# A minibinder against the loops of a Micrococcales thioredoxin family protein

A site built from loops rich in glycine, alanine and proline gives a binder few large side chains to grip. Such is the site on this thioredoxin family protein from Micrococcales, where small nonpolar patches lie among backbone groups that need hydrogen-bond partners once water is displaced. All structures here were computed rather than measured, as was every judgment that a swap strengthened, weakened or maintained binding.

Target sequence: MDVTVLYFAGCPSWRTTVERVHMAAEQASVPVEVTTLAVETIEEAQRVGFAGSPTVWLEGTDPFGQPDAVPALACRVYATADGMAGSPTVRQLADALRQRAA

Starting binder, 74 residues: GPPLKFVVDWDKKRDEILSEELEEEPSPDIPLDKIRDVKAEPSPRREGWARVVFSVDQDGVLIPWQQNVPMRPQ

Structure prediction before any mutation:
Amino acid sequence: MDVTVLYFAGCPSWRTTVERVHMAAEQASVPVEVTTLAVETIEEAQRVGFAGSPTVWLEGTDPFGQPDAVPALACRVYATADGMAGSPTVRQLADALRQRAA
Amino acid sequence: GPPLKFVVDWDKKRDEILSEELEEEPSPDIPLDKIRDVKAEPSPRREGWARVVFSVDQDGVLIPWQQNVPMRPQ
């Protein structure tokens, strides 16, 4: 499965997100190939629908996003079972991988 | 002023349930004492949703953040 982690360099959480994608892939038994993509301008953010850093694409689709989210060169808040955070959790990623692979 | 602030007081009773742990137990990535310029507006893209924007002061550089949240009808 192709996984893309899009990020804005001002937001450091994307490295944690890459680590979590690998952990989630192992827990879900879903082989992944992870690519990172820096989003550097608002024009780039608008072109790809980047709603904030980090953004995770599973086969080109954001499992945590809304299709109508406002594109922004900004950090993104994730609602998790442990509260608001700057990255999805391993559990959230594993669930998303399982659903995409099914 | 933006009318969203009256409609969605995300610091009030209903939003306390959703954001209460966020303010009491912030993630290590969101220092509450460095949050600046909190604003909320109706989402321009999705009815019934709000866009919350703020900055975090990271070593003298303001880093923008955003969150899309559902509004609660009163």
């Amino acid at each position: 499965m192709d996984v893309t982690v899009l990020y804005f360099a001002g937001c450091p959480s994307w490295r944690t997100t890459v680590e979590r994608v690998h952990m989630a892939a192992e827990q879900a038994s879903v082989p992944v190939e992870v690519t990172t993509l820096a989003v550097e301008t608002i024009e780039e953010a608008q072109r790809v629908g980047f709603a904030g850093s980090p953004t995770v694409w599973l086969e080109g689709t954001d499992p945590f996003g809304q299709p109508d989210a406002v594109p922004a060169l900004a950090c993104r808040v994730y609602a998790t079972a442990d509260g608001m955070a700057g990255s999805p959790t391993v559990r959230q990623l594993a669930d998303a991988l399982r659903q995409r692979a099914a | 002023g933006p009318p969203l602030k009256f409609v969605v007081d995300w610091d009030k009773k209903r939003d306390e349930i959703l954001s209460e742990e966020l303010e009491e137990e912030p993630s290590p990535d969101i220092p509450l004492d460095k949050i600046r310029d909190v604003k909320a507006e109706p989402s321009p893209r999705r009815e019934g949703w709000a866009r919350v924007v703020f900055s975090v002061d990271q070593d003298g550089v303001l880093i923008p953040w955003q969150q899309n949240v559902p509004m609660r009808p009163q």

In the starting model, binder strand 5, including Pro64, Trp65, Gln66 and Gln67, ran along target residues Ala74 to Val77. The binder's Pro44, Arg45 and Arg51 gathered around target Val70, and its Phe54 rested on Val77. In another binder loop, Ser27 met target Ala85 and Asp29 hydrogen-bonded to target Ser13. Each variant was made from, and compared with, the incumbent, the best design up to that point.

## Gln66Leu

Gln66Leu was disfavored by the calculation. From strand 5, the glutamine side chain had hydrogen-bonded to the backbone of target Ala51 and Val70, while its main chain paired with Cys75 and Val77. The variant could not be placed reliably. Leucine is similar in size but has no amide, so losing the side-chain bonds was the likely cost.

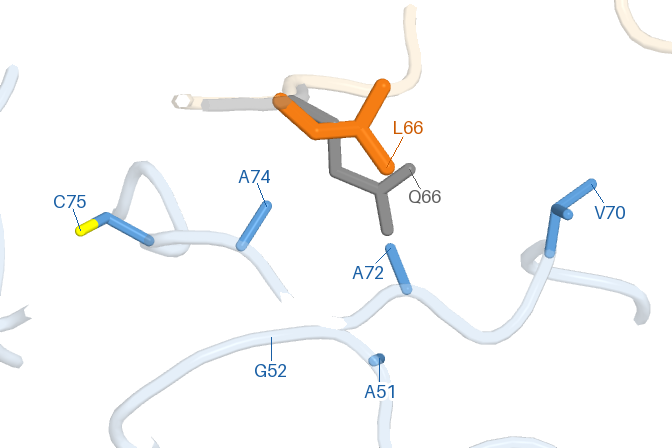
Gln66Leu, with the old side chain in gray, the new one in orange, and target residues including Ala51, Val70 and Cys75 in blue. Dashes in these pictures mark polar contacts in a single prediction; the text counts only contacts that most of the models share.

## Leu4Ser

The calculation was indifferent to Leu4Ser, and the incumbent stayed. Neither side chain made a lasting contact with the target from this loop, which probably explains why a small polar residue served as well as a greasy one.

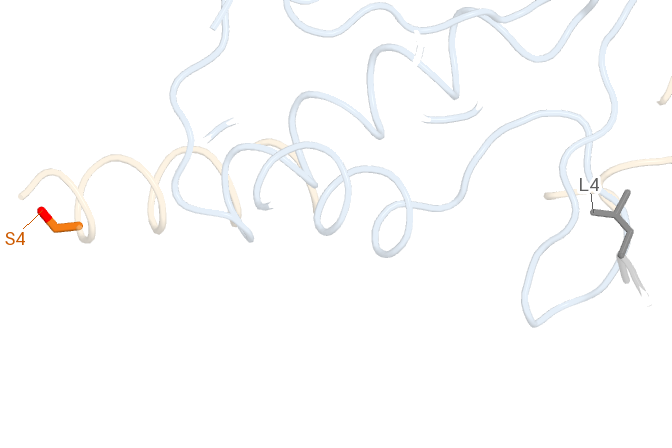
Leu4Ser, with the old binder laid onto the new pose and no target residue near enough to draw.

## Arg51Phe

Swapping Arg51 for phenylalanine was disfavored. The arginine, on strand 4, had lain against target Val70, and the variant had no dependable pose. A ring might seem a natural partner for valine, but arginine's flexible stalk may fit where a rigid one cannot.

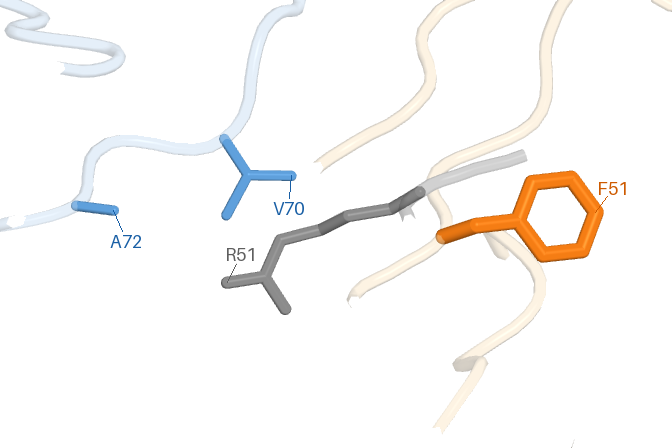
Arg51Phe laid onto the earlier pose, beside target Val70 and Ala72.

## Pro64Tyr

The calculation disfavored Pro64Tyr. This strand 5 proline had sat against target Ala74 and shared a main-chain hydrogen bond with Cys75. With tyrosine, the binder's placement became uncertain. Proline's compact shape and restricted backbone may help present that bond.

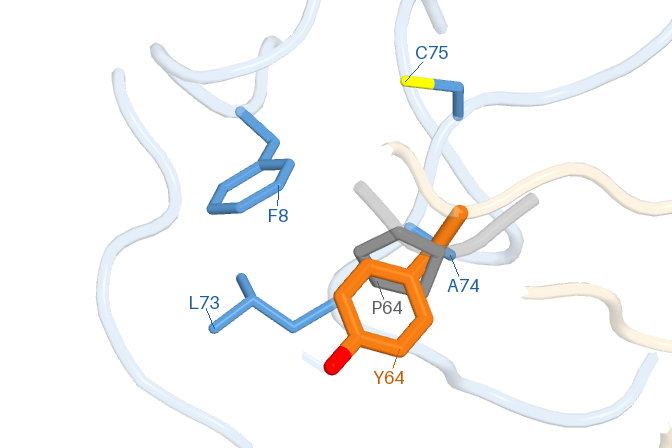
Pro64Tyr laid onto the earlier pose, near target Phe8, Ala74 and Cys75.

## Arg45Lys/Arg46Lys

Arg45Lys/Arg46Lys came out about level with the incumbent and was not kept. In this binder loop, Lys45 retained the contacts with target Asp68 and Val70 but dropped Pro71. Residue 46 only grazed target Asp68 before and after, with the lysine also brushing target Gln66. Long, positive side chains of either kind seemed acceptable beside the aspartate.

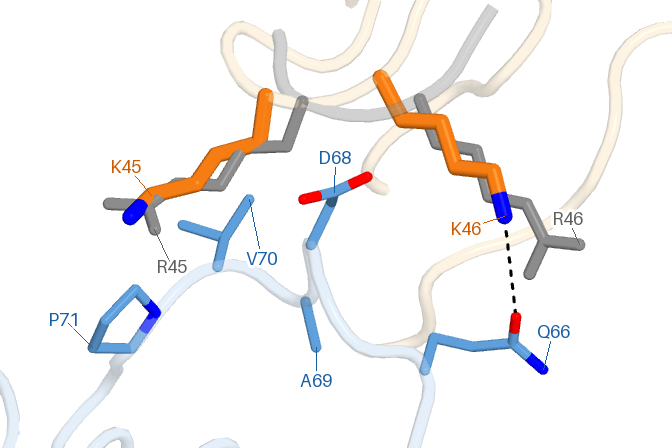
Arg45Lys/Arg46Lys near target Gln66, Asp68, Val70 and Pro71.

## Arg45Tyr/Asn68Glu

The pair Arg45Tyr/Asn68Glu was disfavored. Binder Arg45 had lain across target Asp68, Val70 and Pro71, and Asn68, on strand 5, had skimmed target Ala69. No trustworthy pose emerged afterward. Removing a positive charge and adding a negative one near the target's aspartate could be unfavorable, although the two effects were not separated.

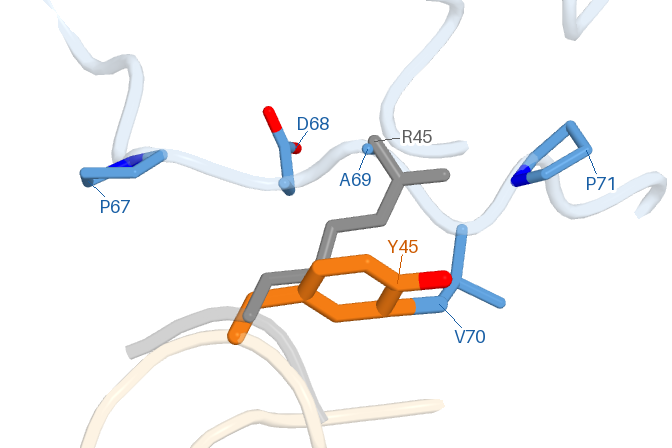
Arg45Tyr near target Asp68, Ala69, Val70 and Pro71.

## Pro64Trp/Gln66Leu

Pro64Trp/Gln66Leu was also disfavored by the calculation. It removed both the proline against target Ala74 and the amide bonded to target Ala51 and Val70, leaving the complex poorly defined. Since Gln66Leu had already lost on its own, this said little about tryptophan.

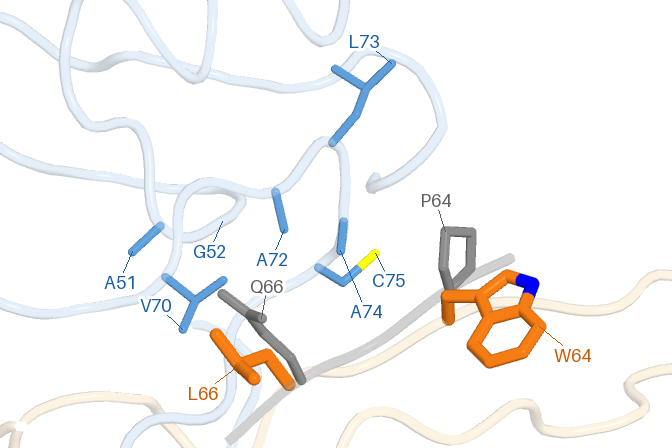
Pro64Trp/Gln66Leu laid onto the earlier pose, near target Ala51, Val70, Ala74 and Cys75.

## Lys5Leu

Lys5Leu was strongly favored and became the incumbent. The lysine, in a loop near the binder's N terminus, had made no persistent contact, whereas leucine settled against target Met84, a good nonpolar match.

Another binder loop engaged as well: Pro26 formed a main-chain hydrogen bond with target Met84, Pro28 met Gly83, and Asp29 met Ala85. Covering the methionine plausibly helped seat this whole stretch of the target against the binder.

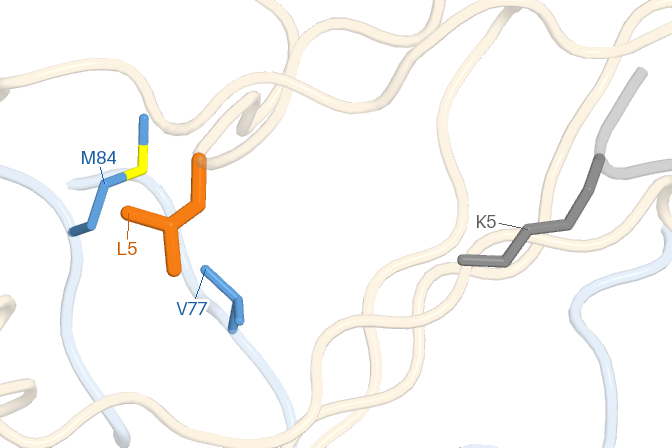
Lys5Leu near target Val77 and Met84, with the old binder laid onto the new pose.

## Ser43Asn/Pro64Asp

Against the new incumbent, Ser43Asn/Pro64Asp was strongly disfavored. The binder's loop residue Ser43 had made only glancing contact with target Asp68 and Val70, while Pro64 had fitted against target Phe8 and Ala74 and bonded to Cys75. The variant found no convincing pose. A carboxylate on that nonpolar patch was the likelier culprit, but neither swap was tested alone.

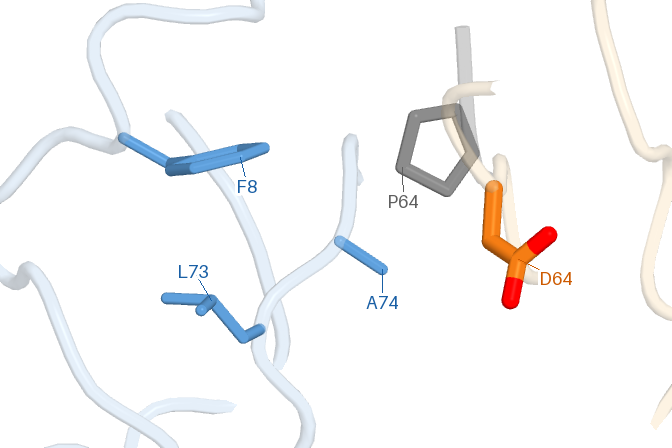
Pro64Asp beside target Phe8, Leu73 and Ala74.

## Gln67Leu

The calculation disfavored Gln67Leu by a wide margin. Both side chains reached target Val77 from strand 5, but the pose shifted. Binder Leu5 and Pro26 lost their hold on target Met84, and Pro28 left Gly83. Leucine beside valine is reasonable chemistry, so the penalty seemed to lie in those losses elsewhere.

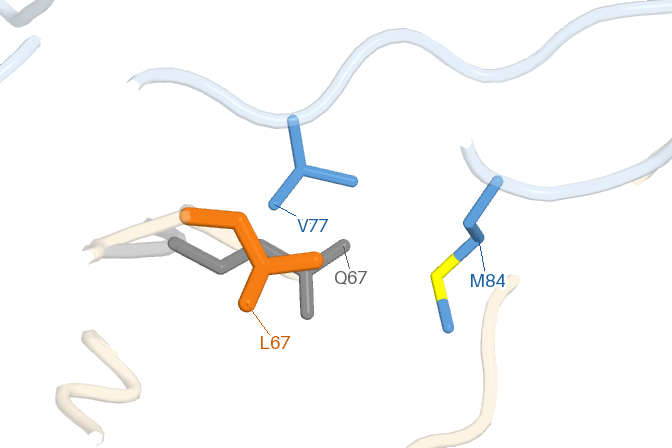
Gln67Leu with target Val77 and Met84.

## Glu20Val/Gln67Leu

Glu20Val/Gln67Leu was favored, and both swaps joined Lys5Leu in the incumbent. Leu67 again lay on target Val77, but this time the Met84 contacts survived. Binder Pro28 gained target Ala85, while Arg45 and Asn68 hydrogen-bonded to the target backbone at Ala69 and Asp68, respectively. Binder Arg45, Trp49 and Gln66 gave up packing with target Pro71, Gln66 and Ala72, in that order.

Only Glu20Val distinguished this variant from the previous one, yet residue 20, on strand 2, had no stable target contact in either form. The contacts do not explain the reversal. Valine's preference for strands might have steadied the fold, but it was never tried without Leu67.

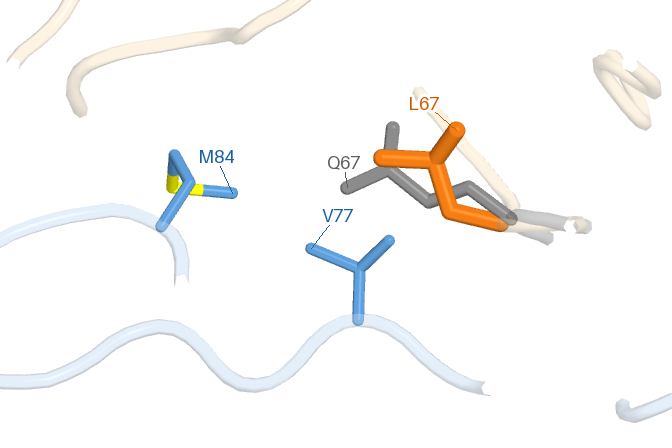
The Gln67Leu swap of this pair, with target Val77 and Met84.

## Phe54Ile/Ile63Val

Phe54Ile/Ile63Val was heavily disfavored. Residue 54, on strand 4, only brushed target Val77 either way. On strand 5, Ile63 had pressed against target Gly10, whereas the shorter valine merely grazed Gly10 and Cys75. Binder Pro2 picked up target Ala79, but Pro28 lost Ala85 and Asn68 lost its hydrogen bond. Trimming two hydrophobic side chains may have loosened the interface or the binder's own packing.

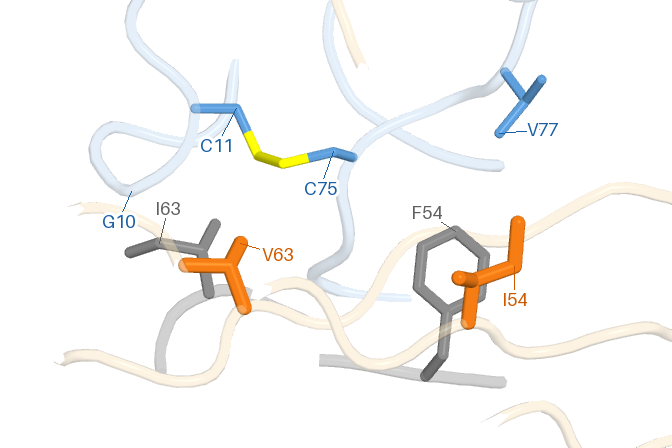
Phe54Ile/Ile63Val near target Gly10, Cys11, Cys75 and Val77.

## Asn68Asp

On its own, Asn68Asp was disfavored by the calculation. The binder's asparagine had hydrogen-bonded to the backbone of target Asp68, but aspartate managed only a light touch on target Gln66. Binder Pro28 also lost target Asp82. The swap preserved shape while trading a hydrogen-bond donor for a negative charge near an acidic residue, and either change could account for the result.

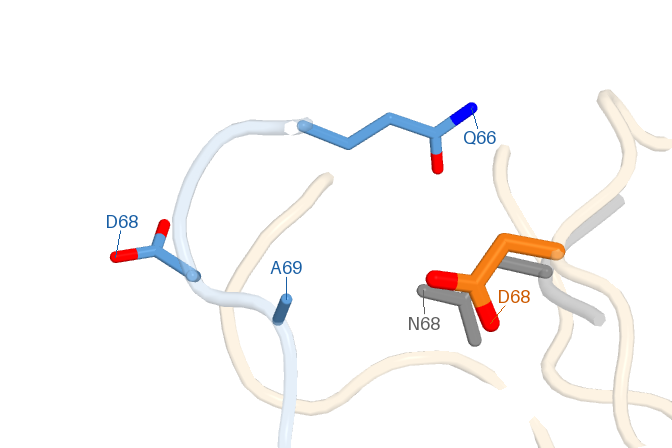
Binder Asn68Asp beside target Gln66, Asp68 and Ala69.

## Trp49Gly/Arg51Phe

The calculation strongly disfavored Trp49Gly/Arg51Phe. On strand 4, Trp49 had just reached target Asp68 and Arg51 had leaned on Val70. The variant's position on the target was unresolved. Arg51Phe had been unfavorable earlier, and replacing tryptophan with glycine may additionally have destabilized the strand.

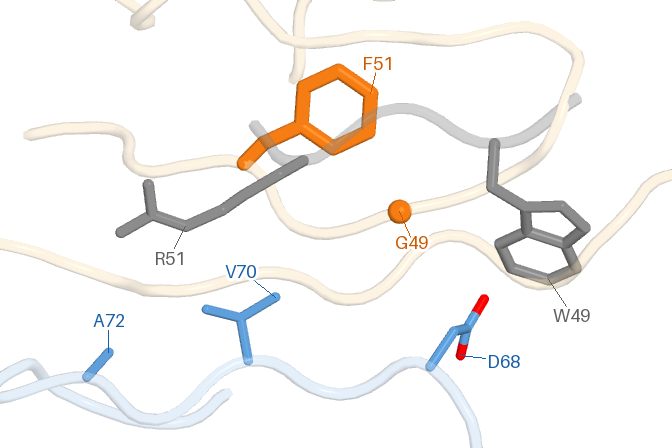
Trp49Gly/Arg51Phe near target Asp68, Val70 and Ala72.

## Pro64Ile/Gln66Val

Pro64Ile/Gln66Val was sharply disfavored. Both positions kept their main-chain bonds to target Cys75, but Ile64 held Ala74 without reaching Phe8. Val66 touched target Ala72 and Ala74 in place of the glutamine's hydrogen bonds to Ala51 and Val70, and binder Asn68 lost its bond too. New packing of binder Arg45 on Val70 and Phe54 on Val77 did not compensate, suggesting that nonpolar contact was a poor substitute for those polar links.

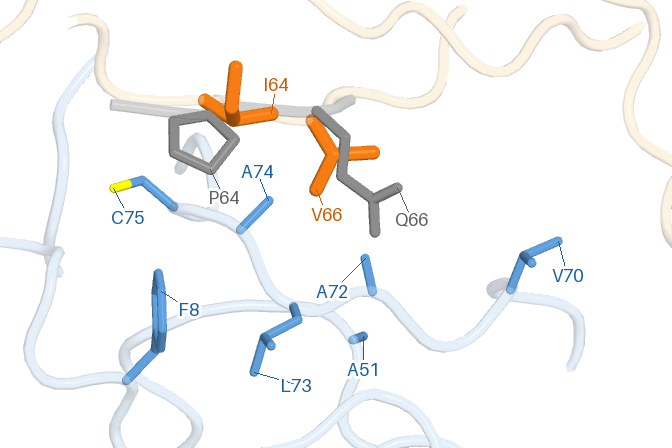
Pro64Ile/Gln66Val among target Phe8, Ala51, Val70, Ala72, Ala74 and Cys75.

## Asp29Glu/Ile63Phe

Asp29Glu/Ile63Phe was disfavored by a large margin. In the binder loop, Glu29 kept the contact with target Ala85 and the bond to the Gly86 backbone, stopped packing against Gly86, and added a salt bridge to target Arg20. Phe63 still met target Gly10, and binder Ile30 replaced Pro28 against Ala85. These contacts do not readily explain so large a loss, but the new salt bridge was evidently not enough to carry the pair.

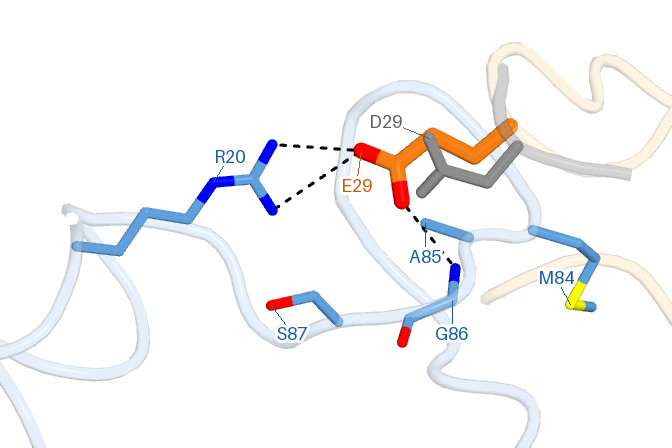
Asp29Glu with target Arg20, Ala85 and Gly86.

## Trp65Met/Gln66Ile

The calculation heavily disfavored Trp65Met/Gln66Ile. The binder's tryptophan had spanned target Cys75, Arg76, Val77 and Gly86, next to the glutamine that bonded to the target backbone. With both replaced, no credible pose remained. Losing a broad ring and an amide together probably stripped strand 5 of its main anchors, though their shares could not be separated.

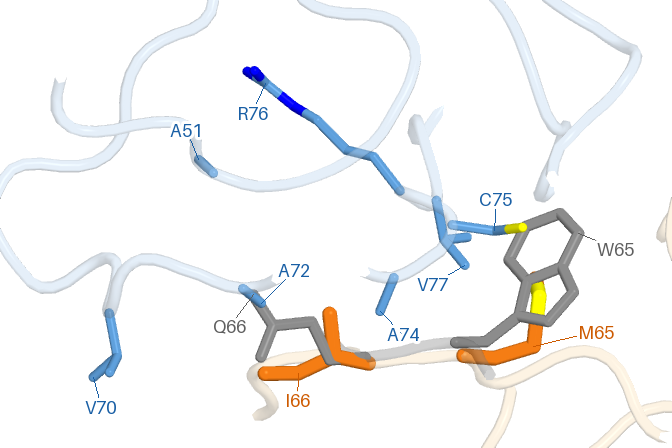
Trp65Met/Gln66Ile near target Ala51, Val70, Cys75, Arg76 and Val77.

## Pro28Tyr/Arg45Tyr

The two loop swaps Pro28Tyr/Arg45Tyr were disfavored. Tyr28 covered the same target residues as proline had: Asp82, Gly83 and Ala85. Tyr45 kept target Asp68 and added Val70, but lacked arginine's hydrogen bond to the Ala69 backbone. Both variants containing Arg45Tyr had now lost, consistent with a preference for positive charge there, although each carried a second swap.

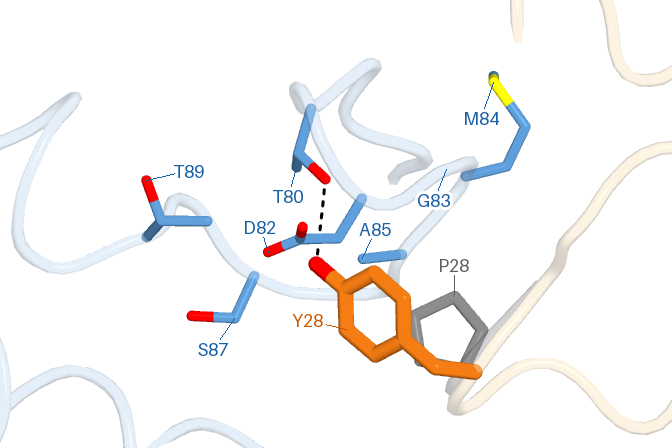
Pro28Tyr beside target Asp82, Gly83, Met84 and Ala85.

## Arg46Phe/Trp65Tyr

Arg46Phe/Trp65Tyr was strongly disfavored by the calculation. Phe46 kept the loop's contact with target Asp68 and added Pro67, but Tyr65 reached only target Cys75, giving up Arg76, Val77 and Gly86. Binder Asn68 gained a hydrogen bond to target Gln66, while binder Pro28, Ile30 and Arg45 lost their links to Ala85, Met84 and Ala69, respectively. The smaller ring seemed unable to bridge the surface as tryptophan had, though the lost charge at 46 may have contributed.

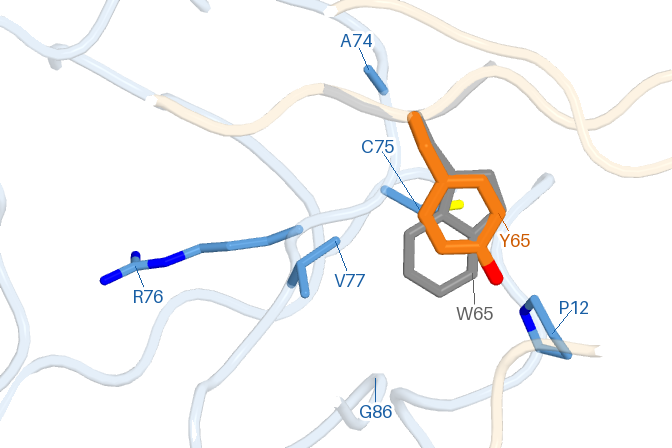
Trp65Tyr with target Cys75, Arg76, Val77 and Gly86.

## The final design

The best design overall was Lys5Leu/Glu20Val/Gln67Leu. The calculation strongly favored it over the start and modelled its interface with confidence.

Final sequence: GPPLLFVVDWDKKRDEILSVELEEEPSPDIPLDKIRDVKAEPSPRREGWARVVFSVDQDGVLIPWQLNVPMRPQ

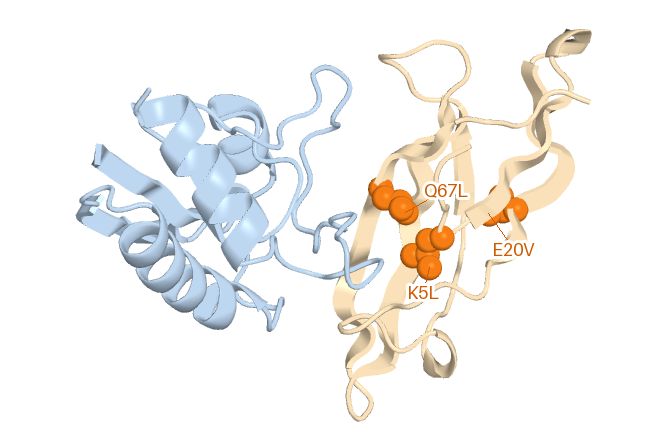
The whole final complex, with the target pale blue, the binder pale orange, and side chains that differ from the start as orange spheres.

## What this target wants from a binder

The predictions favored a strand that pairs with the backbone of target Cys75 and carries three distinct side chains: a compact proline at binder position 64 against target Phe8 and Ala74, a broad tryptophan at 65 reaching from Cys75 to Gly86, and a glutamine at 66 bonding to the backbone of Ala51 and Val70. Single swaps supported the proline and glutamine, whereas the case for tryptophan, like that for Ile63 against target Gly10, rested on pairs.

On one flank, the largest predicted gain came from a hydrophobic leucine at binder position 5 against target Met84, accompanied by contacts from binder Pro26, Pro28 and Asp29. On the other, the models preferred binder Arg51 over phenylalanine against target Val70, and a neutral amide over an acid at binder position 68. Arginines or lysines at 45 and 46 served about equally beside target Asp68. Leucine at 67, against target Val77, was favored only together with valine at binder position 20.

The predictions argued against replacing the glutamine at 66 with a nonpolar residue or bringing negative charge near target Asp68. Less directly, they argued against shrinking the ring at 65 or putting aromatics into the contacting loops at 28, 45 and 46. They favored adding nonpolar contact at target Met84 while keeping the side-chain hydrogen bonds to the target's exposed backbone.